# Shaping a nanobody against a DUF86 protein

The starting design, a nanobody, sits against helices of its target, a DUF86 domain-containing protein from Oceanospirillales.

Target: MTSTTILEATEKLDQFIHVLDDLYWESSQMEHKDILHNLARNLTDELIELHKVSIQDGHFKYEPISEQLRTISPQLAWLGDNLSMVARRTRTFSDAQPMVREIQMLIN

Starting nanobody: QVQLQESGGGLVQPGGSLRLSCAASGTLYRFLLSGWYRQAPGKERELVASISFGGRTNYAESVEGRFTISRDNVKNTLYLQMNSLKPEDTAMYYCRDDDLGSWGQGTQVTVSS

Computed backbone of the complex, before any changes:
């Protein structure tokens, strides 16, 4: 498996945060919204850290920066297992399903 | 320990414009699920505009097309651009973010008629 660059990780995190946004709006249950909110918060914090990296260093291998990032692994796994209950629209489900796996691999 | 500070209010003529700012003190939070609210004398506080994780915005019907919410997480600031102001927009304006759990002190907007 080839390593992901800082630039690539930044793009993946940004894309996934937009998908979390779609899931949040489609979710009707507070418990699901809380999980999505926590995922979005921790991934946004990581994205902000990545934006501090010099543009010249964007081709280097990505390694997680924020200490809190690993804390979301259980919630991300839960989302992967329960995506059909959270996503109400077929397009949102289709967009989210591969991204959950990608983000799981990215932060491990 | 994070506090919100609204600014940018004032007295303005009908048809005028104002830009409100909301600064978060502290180092920890960025604006995620955020909103601007307003409260006119004798009325309930109402949501004016909101912005989500990915930047999706929503507006009260009374301000749609005239107000724009935005954020700048580099400056750690939430904004409300208010155009085509009307006397009925007169109120105390407050910002809020779901992670902060508290209200700021607000900034007064007065549209003279």
């Amino acid at each position: 498996m080839t390593s992901t660059t800082i630039l690539e990780a930044t793009e993946k995190l940004d894309q996934f945060i937009h998908v979390l946004d779609d899931l949040y709006w489609e979710s009707s249950q507070m418990e699901h919204k809380d999980i999505l909110h926590n995922l979005a918060r921790n991934l946004t914090d990581e994205l902000i850290e990545l934006h501090k990296v010099s543009i010249q260093d964007g081709h280097f291998k990505y390694e997680p920066i924020s200490e809190q990032l690993r804390t979301i692994s259980p919630q991300l796994a839960w989302l992967g297992d329960n995506l059909s209950m959270v996503a109400r629209r077929t397009r949102t489900f289709s967009d989210a399903q591969p991204m959950v796996r990608e983000i799981q691999m990215l932060i491990n | 320990q994070v506090q919100l500070q609204e600014s940018g209010g004032g007295l303005v003529q009908p048809g005028g414009s104002l830009r409100l700012s909301c600064a978060a003190s502290g180092t920890l939070y960025r604006f995620l699920l955020s909103g601007w609210y307003r409260q006119a004398p004798g009325k309930e506080r109402e949501l004016v505009a909101s912005i989500s994780f990915g930047g999706r915005t929503n507006y009260a019907e009374s301000v749609e097309g005239r107000f724009t919410i935005s954020r700048d997480n580099v400056k750690n600031t939430l904004y409300l651009q208010m155009n085509s102001l009307k006397p009925e927009d007169t109120a105390m304006y407050y910002c809020r973010d779901d992670d902060l759990g508290s209200w700021g002190q607000g900034t007064q907007v007065t549209v003279s008629s």

Numbering is sequential along each chain, not by an antibody scheme. In CDR1, Arg30, Leu32 and Leu33 rest on target Ile48, Arg41/Thr44 and Tyr24, respectively. In CDR2, Phe53 nestles among target Leu20, Tyr24, His37 and Ala40, while Arg56 pairs with target Asp22. All structures and binding effects here are computed, not measured.

Each variant is compared with the incumbent, the best design so far.

## 1. D99N

Is D99N likely to reinforce the interaction? No, it likely undermines it. In CDR3, Asp99 grazes target His37 and Arg41, while Asn99 grazes only His37. Removing the negative charge may cost an attraction to the arginine.

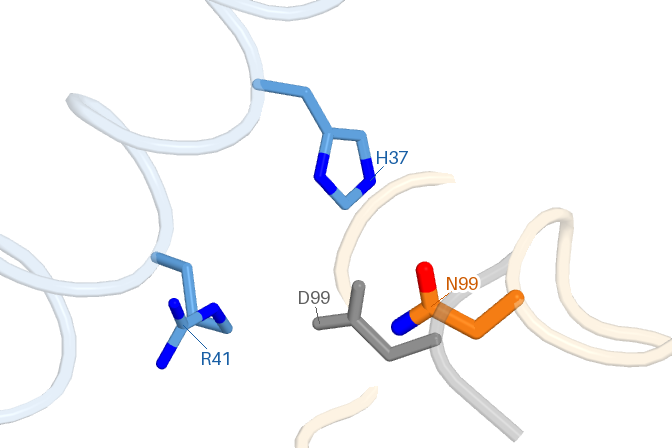
D99N beside target His37 and Arg41, with the old side chain gray, the new one orange and target residues blue. Dashes in these pictures mark polar contacts in a single prediction; the description keeps to bonds found in a majority of the models.

## 2. S52F

Is the S52F variant expected to bind worse? No, better, and it becomes the incumbent. In CDR2, serine's hydrogen bond to target Asp21 gives way to packing against Asp21, Tyr24 and Trp25, an aromatic patch that plausibly suits phenylalanine. The backbone of binder Gly55 and Arg56 now hydrogen-bonds to Asp21.

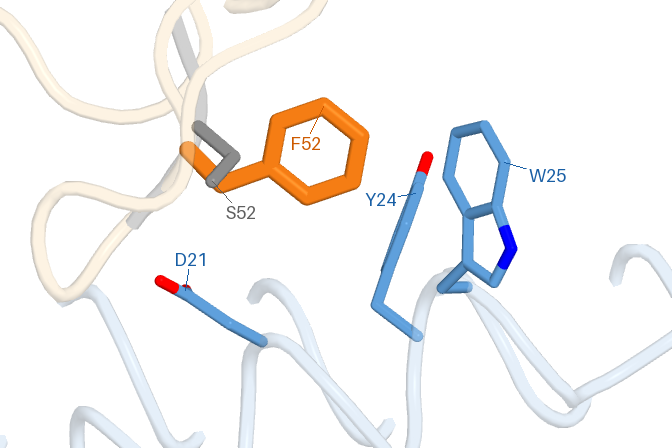
S52F with target Asp21, Tyr24 and Trp25.

## 3. G54S

Is predicted binding diminished by G54S? No, it is about the same, and the incumbent stays. Glycine's backbone bonds to target His18 and Asp21. Serine keeps the latter bond, adds its hydroxyl to Asp21 and packs against target Ile17 and His18. Losses, including binder Gly55's bond to Asp21, may offset this.

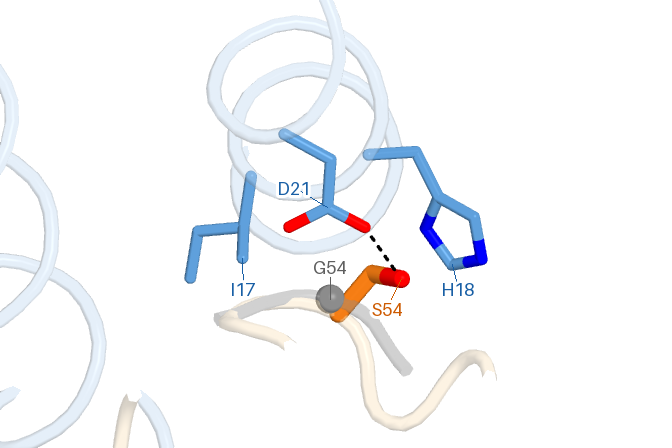
G54S with target Ile17, His18 and Asp21.

## 4. F53L

Is complex formation favoured or disfavoured by F53L? Strongly disfavoured in the prediction, which finds no reliable placement for the nanobody. Phe53 lies against target Leu20, Tyr24, His37 and Ala40. Leucine is also hydrophobic, but probably cannot fill that space as a flat ring does.

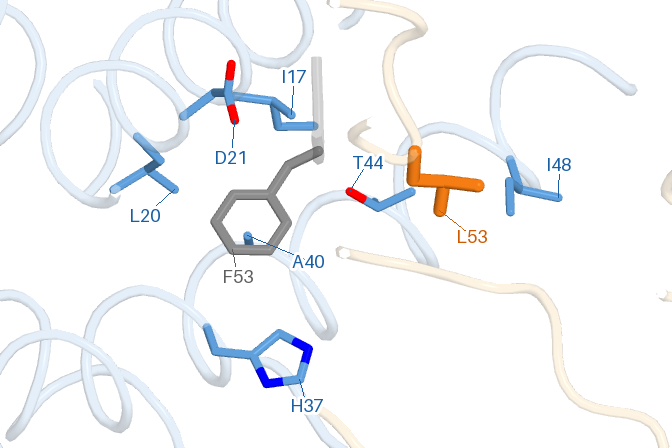
F53L amid target Leu20, Asp21, His37 and Ala40.

## 5. F53I and G54I

Do F53I and G54I together improve recognition of the target? No, predicted recognition worsens sharply, with no convincing docking. The pair removes the well-packed ring and puts a branched side chain where glycine approaches target His18 and Asp21. Either could be responsible.

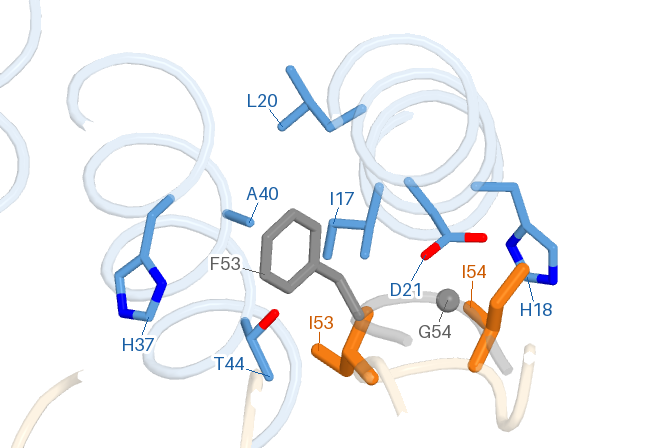
F53I and G54I near target His18, Leu20, Asp21 and His37.

## 6. D99P

Should D99P go into the affinity-maturation round? No, it is predicted to weaken binding. In the incumbent, Asp99 forms a salt bridge with target Arg41, whereas proline only brushes target His37. Lost charge pairing and a stiffer backbone could both contribute.

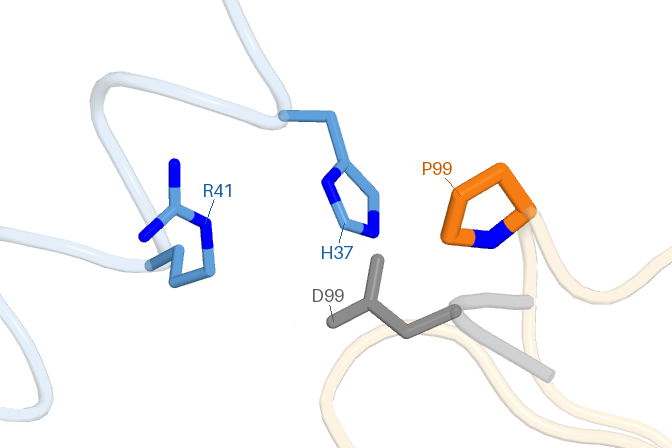
D99P with target His37 and Arg41.

## 7. G54R

Is G54R likely to strengthen the interaction? No, it likely undermines it severely, and no trustworthy complex emerges. Arginine might seem a partner for target Asp21, but glycine's backbone already bonds to that helix, probably leaving too little room.

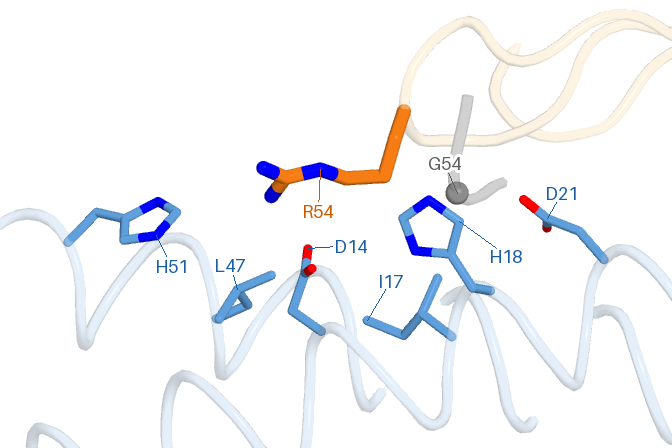
G54R near target Ile17, His18 and Asp21.

## 8. G54Q

Is the G54Q variant expected to bind worse? Yes, far worse, and its position on the target is uncertain. Glutamine is neutral, yet fares like arginine, suggesting that bulk rather than charge is the obstacle beside target His18 and Asp21.

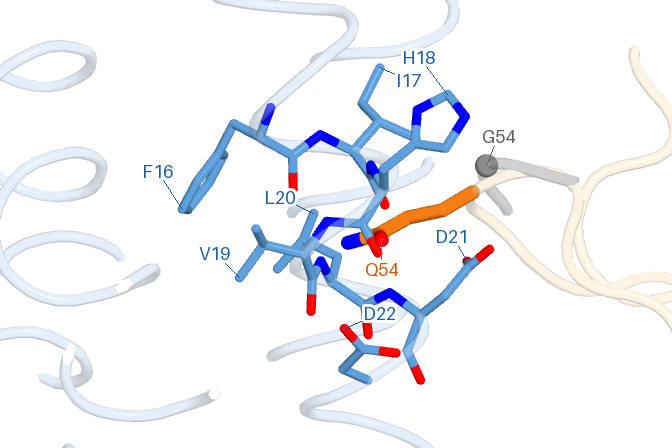
G54Q laid onto the earlier design's pose, near target Ile17, His18 and Asp21.

## 9. F52I

Is predicted binding diminished by F52I? Yes, it is. Isoleucine retains phenylalanine's packing on target Asp21 and Tyr24 but loses Trp25. Reaching the tryptophan appears to matter, beyond simply being hydrophobic.

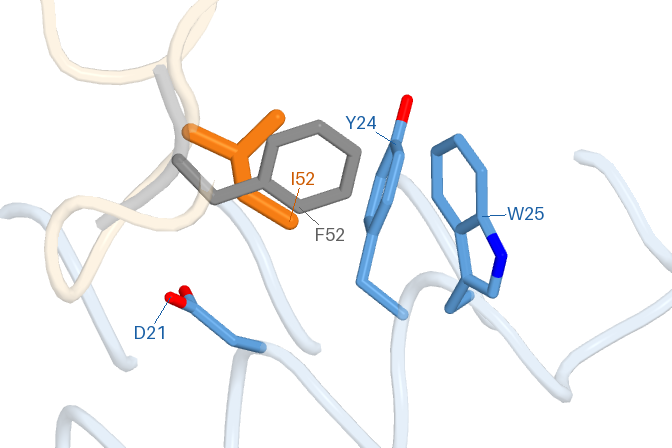
F52I with target Asp21, Tyr24 and Trp25.

## 10. D99H

Does the modelling favour or disfavour complex formation with D99H? It favours it, and this variant becomes the incumbent. The salt bridge to target Arg41 goes, but histidine hydrogen-bonds to target Tyr24 and Asp34 and packs against both, plus Lys33 and His37. A ring that can both pack and bond seems to suit this polar site, even though binder Phe52 loses some contact.

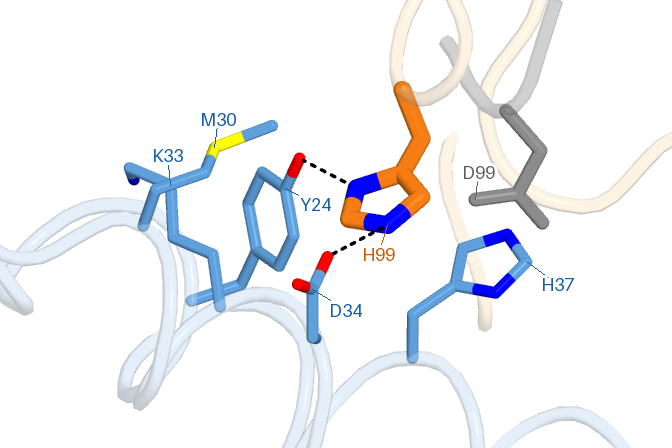
D99H, with the old binder laid onto the new pose, among target Tyr24, Lys33, Asp34 and His37.

## 11. R30V

Does R30V improve recognition? No, predicted recognition is much worse. Arg30 forms a salt bridge with target Asp45 and leans on Ile48. Short, uncharged valine merely skims target Arg41, Thr44 and Asp45, apparently lacking both the reach and the charge.

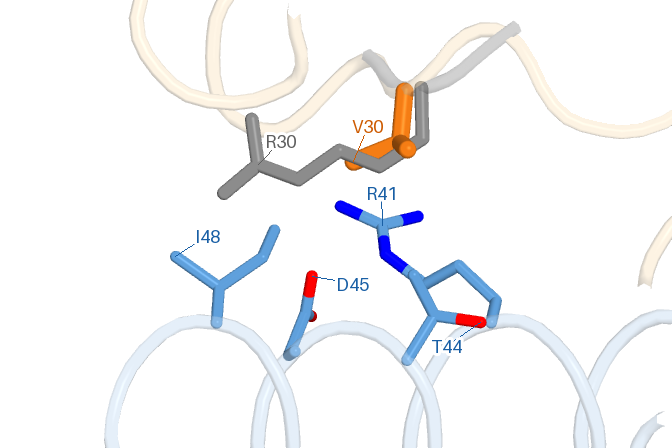
R30V with target Arg41, Thr44, Asp45 and Ile48.

## 12. L32Y

Should L32Y go forward for affinity maturation? No, it is predicted to weaken binding greatly. Leucine packs against target His37, Arg41 and Thr44; tyrosine leaves His37 and gains a hydrogen bond to Asp45. Meanwhile, binder Leu33 loses target Trp25 and binder Phe53 loses target Leu20, so the larger ring may shift the interface.

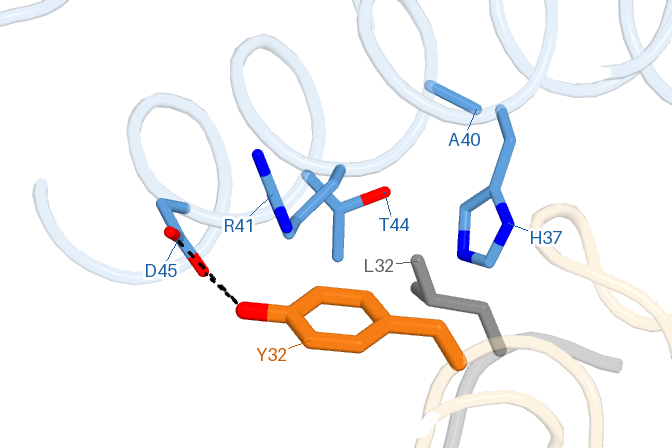
L32Y with target His37, Arg41, Thr44 and Asp45.

## 13. F31L and G54S

Are F31L and G54S together likely to reinforce the interaction? Yes, and both enter the new incumbent. Neither residue at CDR1 position 31 steadily touches the target. Ser54 again packs against target Ile17 and His18 and bonds to Asp21, while binder Leu32 trades target His37 for Ala40. G54S alone made little difference in an earlier incumbent, so the gain cannot be assigned to either substitution.

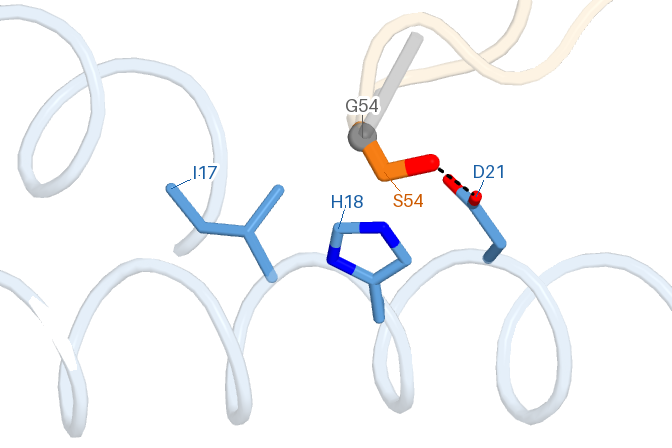
G54S with target Ile17, His18 and Asp21.

## 14. H99D

Is the H99D variant expected to bind worse? Yes, far worse. Aspartate keeps only the contact with target His37, giving up the hydrogen bonds to Tyr24 and Asp34 and the packing on Met30 and Lys33. This reversal supports the value of histidine here.

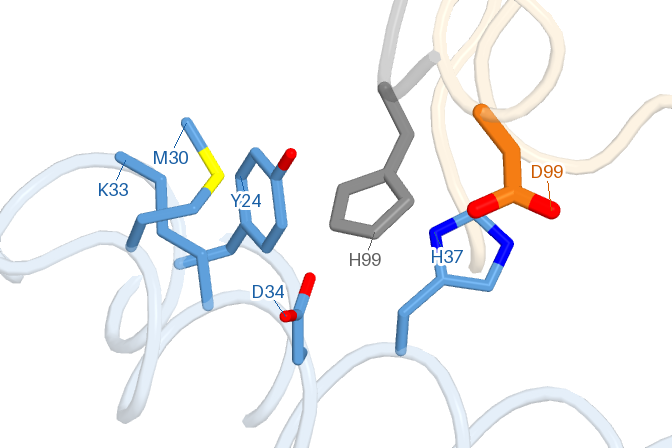
H99D with target Tyr24, Met30, Lys33, Asp34 and His37.

## 15. R30F

Is predicted binding diminished by R30F? Yes, greatly. Phenylalanine loses the salt bridge to target Asp45 and makes only glancing contacts. Binder framework residues Asn73 and Val74 also lose target Thr44 and Ile48, respectively. Bulk seems no replacement for arginine's charge.

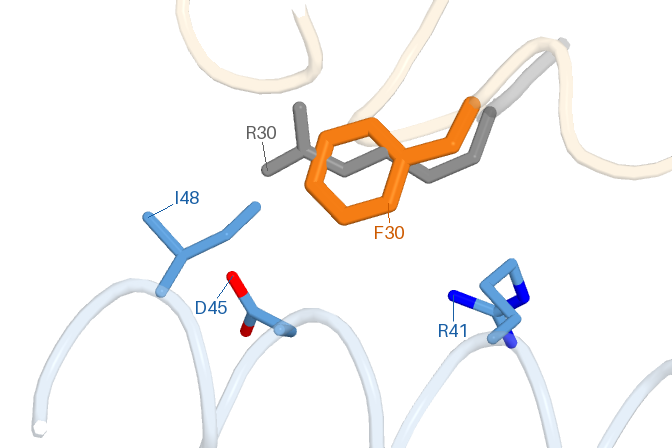
R30F with target Arg41, Asp45 and Ile48.

## 16. S54T

Is complex formation favoured or disfavoured by S54T? It is predicted to be strongly disfavoured. Threonine keeps serine's contacts with target Ile17, His18 and Asp21, so these do not explain the drop. The extra methyl may strain a tight fit, as binder Phe52 loses Asp21 and binder Asn73 loses target Thr44.

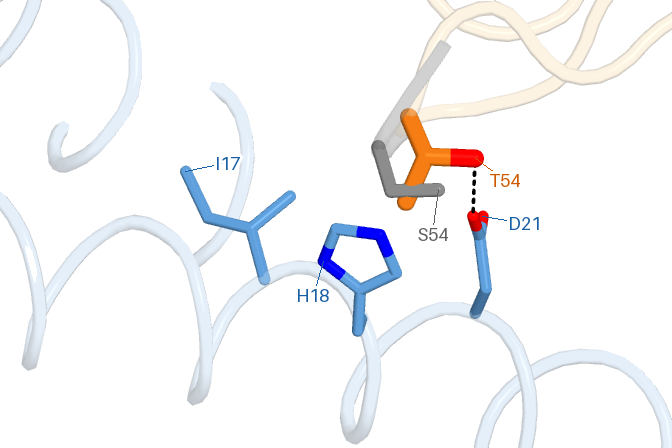
S54T with target Ile17, His18 and Asp21.

## 17. L33T

Does L33T confer better recognition? No, predicted recognition falls steeply. Leucine spans target Tyr24 and Trp25, while threonine reaches only Tyr24. A shorter, more polar side chain probably covers these rings poorly.

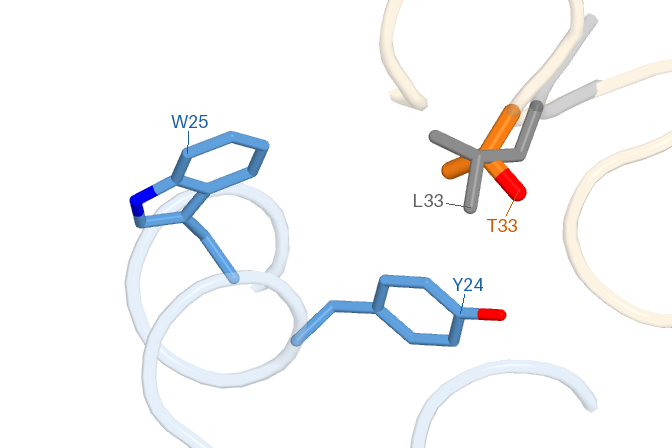
L33T with target Tyr24 and Trp25.

## 18. L33G and D98P

Should L33G and D98P join the affinity-maturation round? No, predicted binding is far weaker, and no dependable binding arrangement is found. Glycine removes the side chain covering target Tyr24 and Trp25. Proline replaces a CDR3 aspartate that only grazes Tyr24, but could reshape the loop. Their effects cannot be separated.

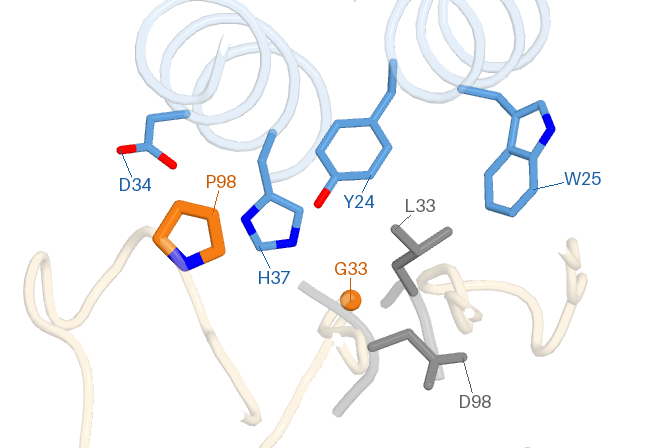
L33G and D98P near target Tyr24, Trp25, Asp34 and His37.

## What this target wants

The best design carries F31L, S52F, G54S and D99H. It is predicted to bind far better than the start, with a confidently modelled interface.

Final nanobody: QVQLQESGGGLVQPGGSLRLSCAASGTLYRLLLSGWYRQAPGKERELVASIFFSGRTNYAESVEGRFTISRDNVKNTLYLQMNSLKPEDTAMYYCRDDHLGSWGQGTQVTVSS

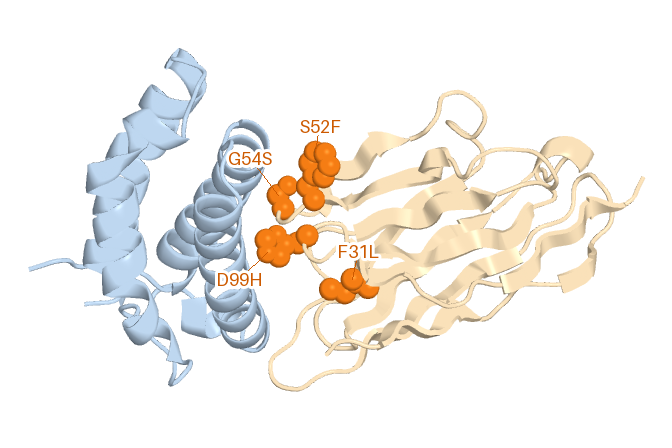
The final complex, with the target pale blue, the binder pale orange and side chains that differ from the start as orange spheres.

The predictions favour phenylalanine at binder position 53, against target Leu20, Tyr24, His37 and Ala40, and at 52, reaching target Trp25. Leucine suits position 33, covering target Tyr24 and Trp25, and position 32, against target Arg41 and Thr44. Polar anchoring comes from binder Arg30, paired with target Asp45, and binder His99, bonded to target Tyr24 and Asp34. Position 54, beside target Asp21, appears to need glycine or serine.

The predictions discourage anything larger than serine at 54, aliphatic replacements for either phenylalanine, tyrosine at 32, a shorter side chain at 33, hydrophobic replacements for Arg30, and aspartate, asparagine or proline at 99.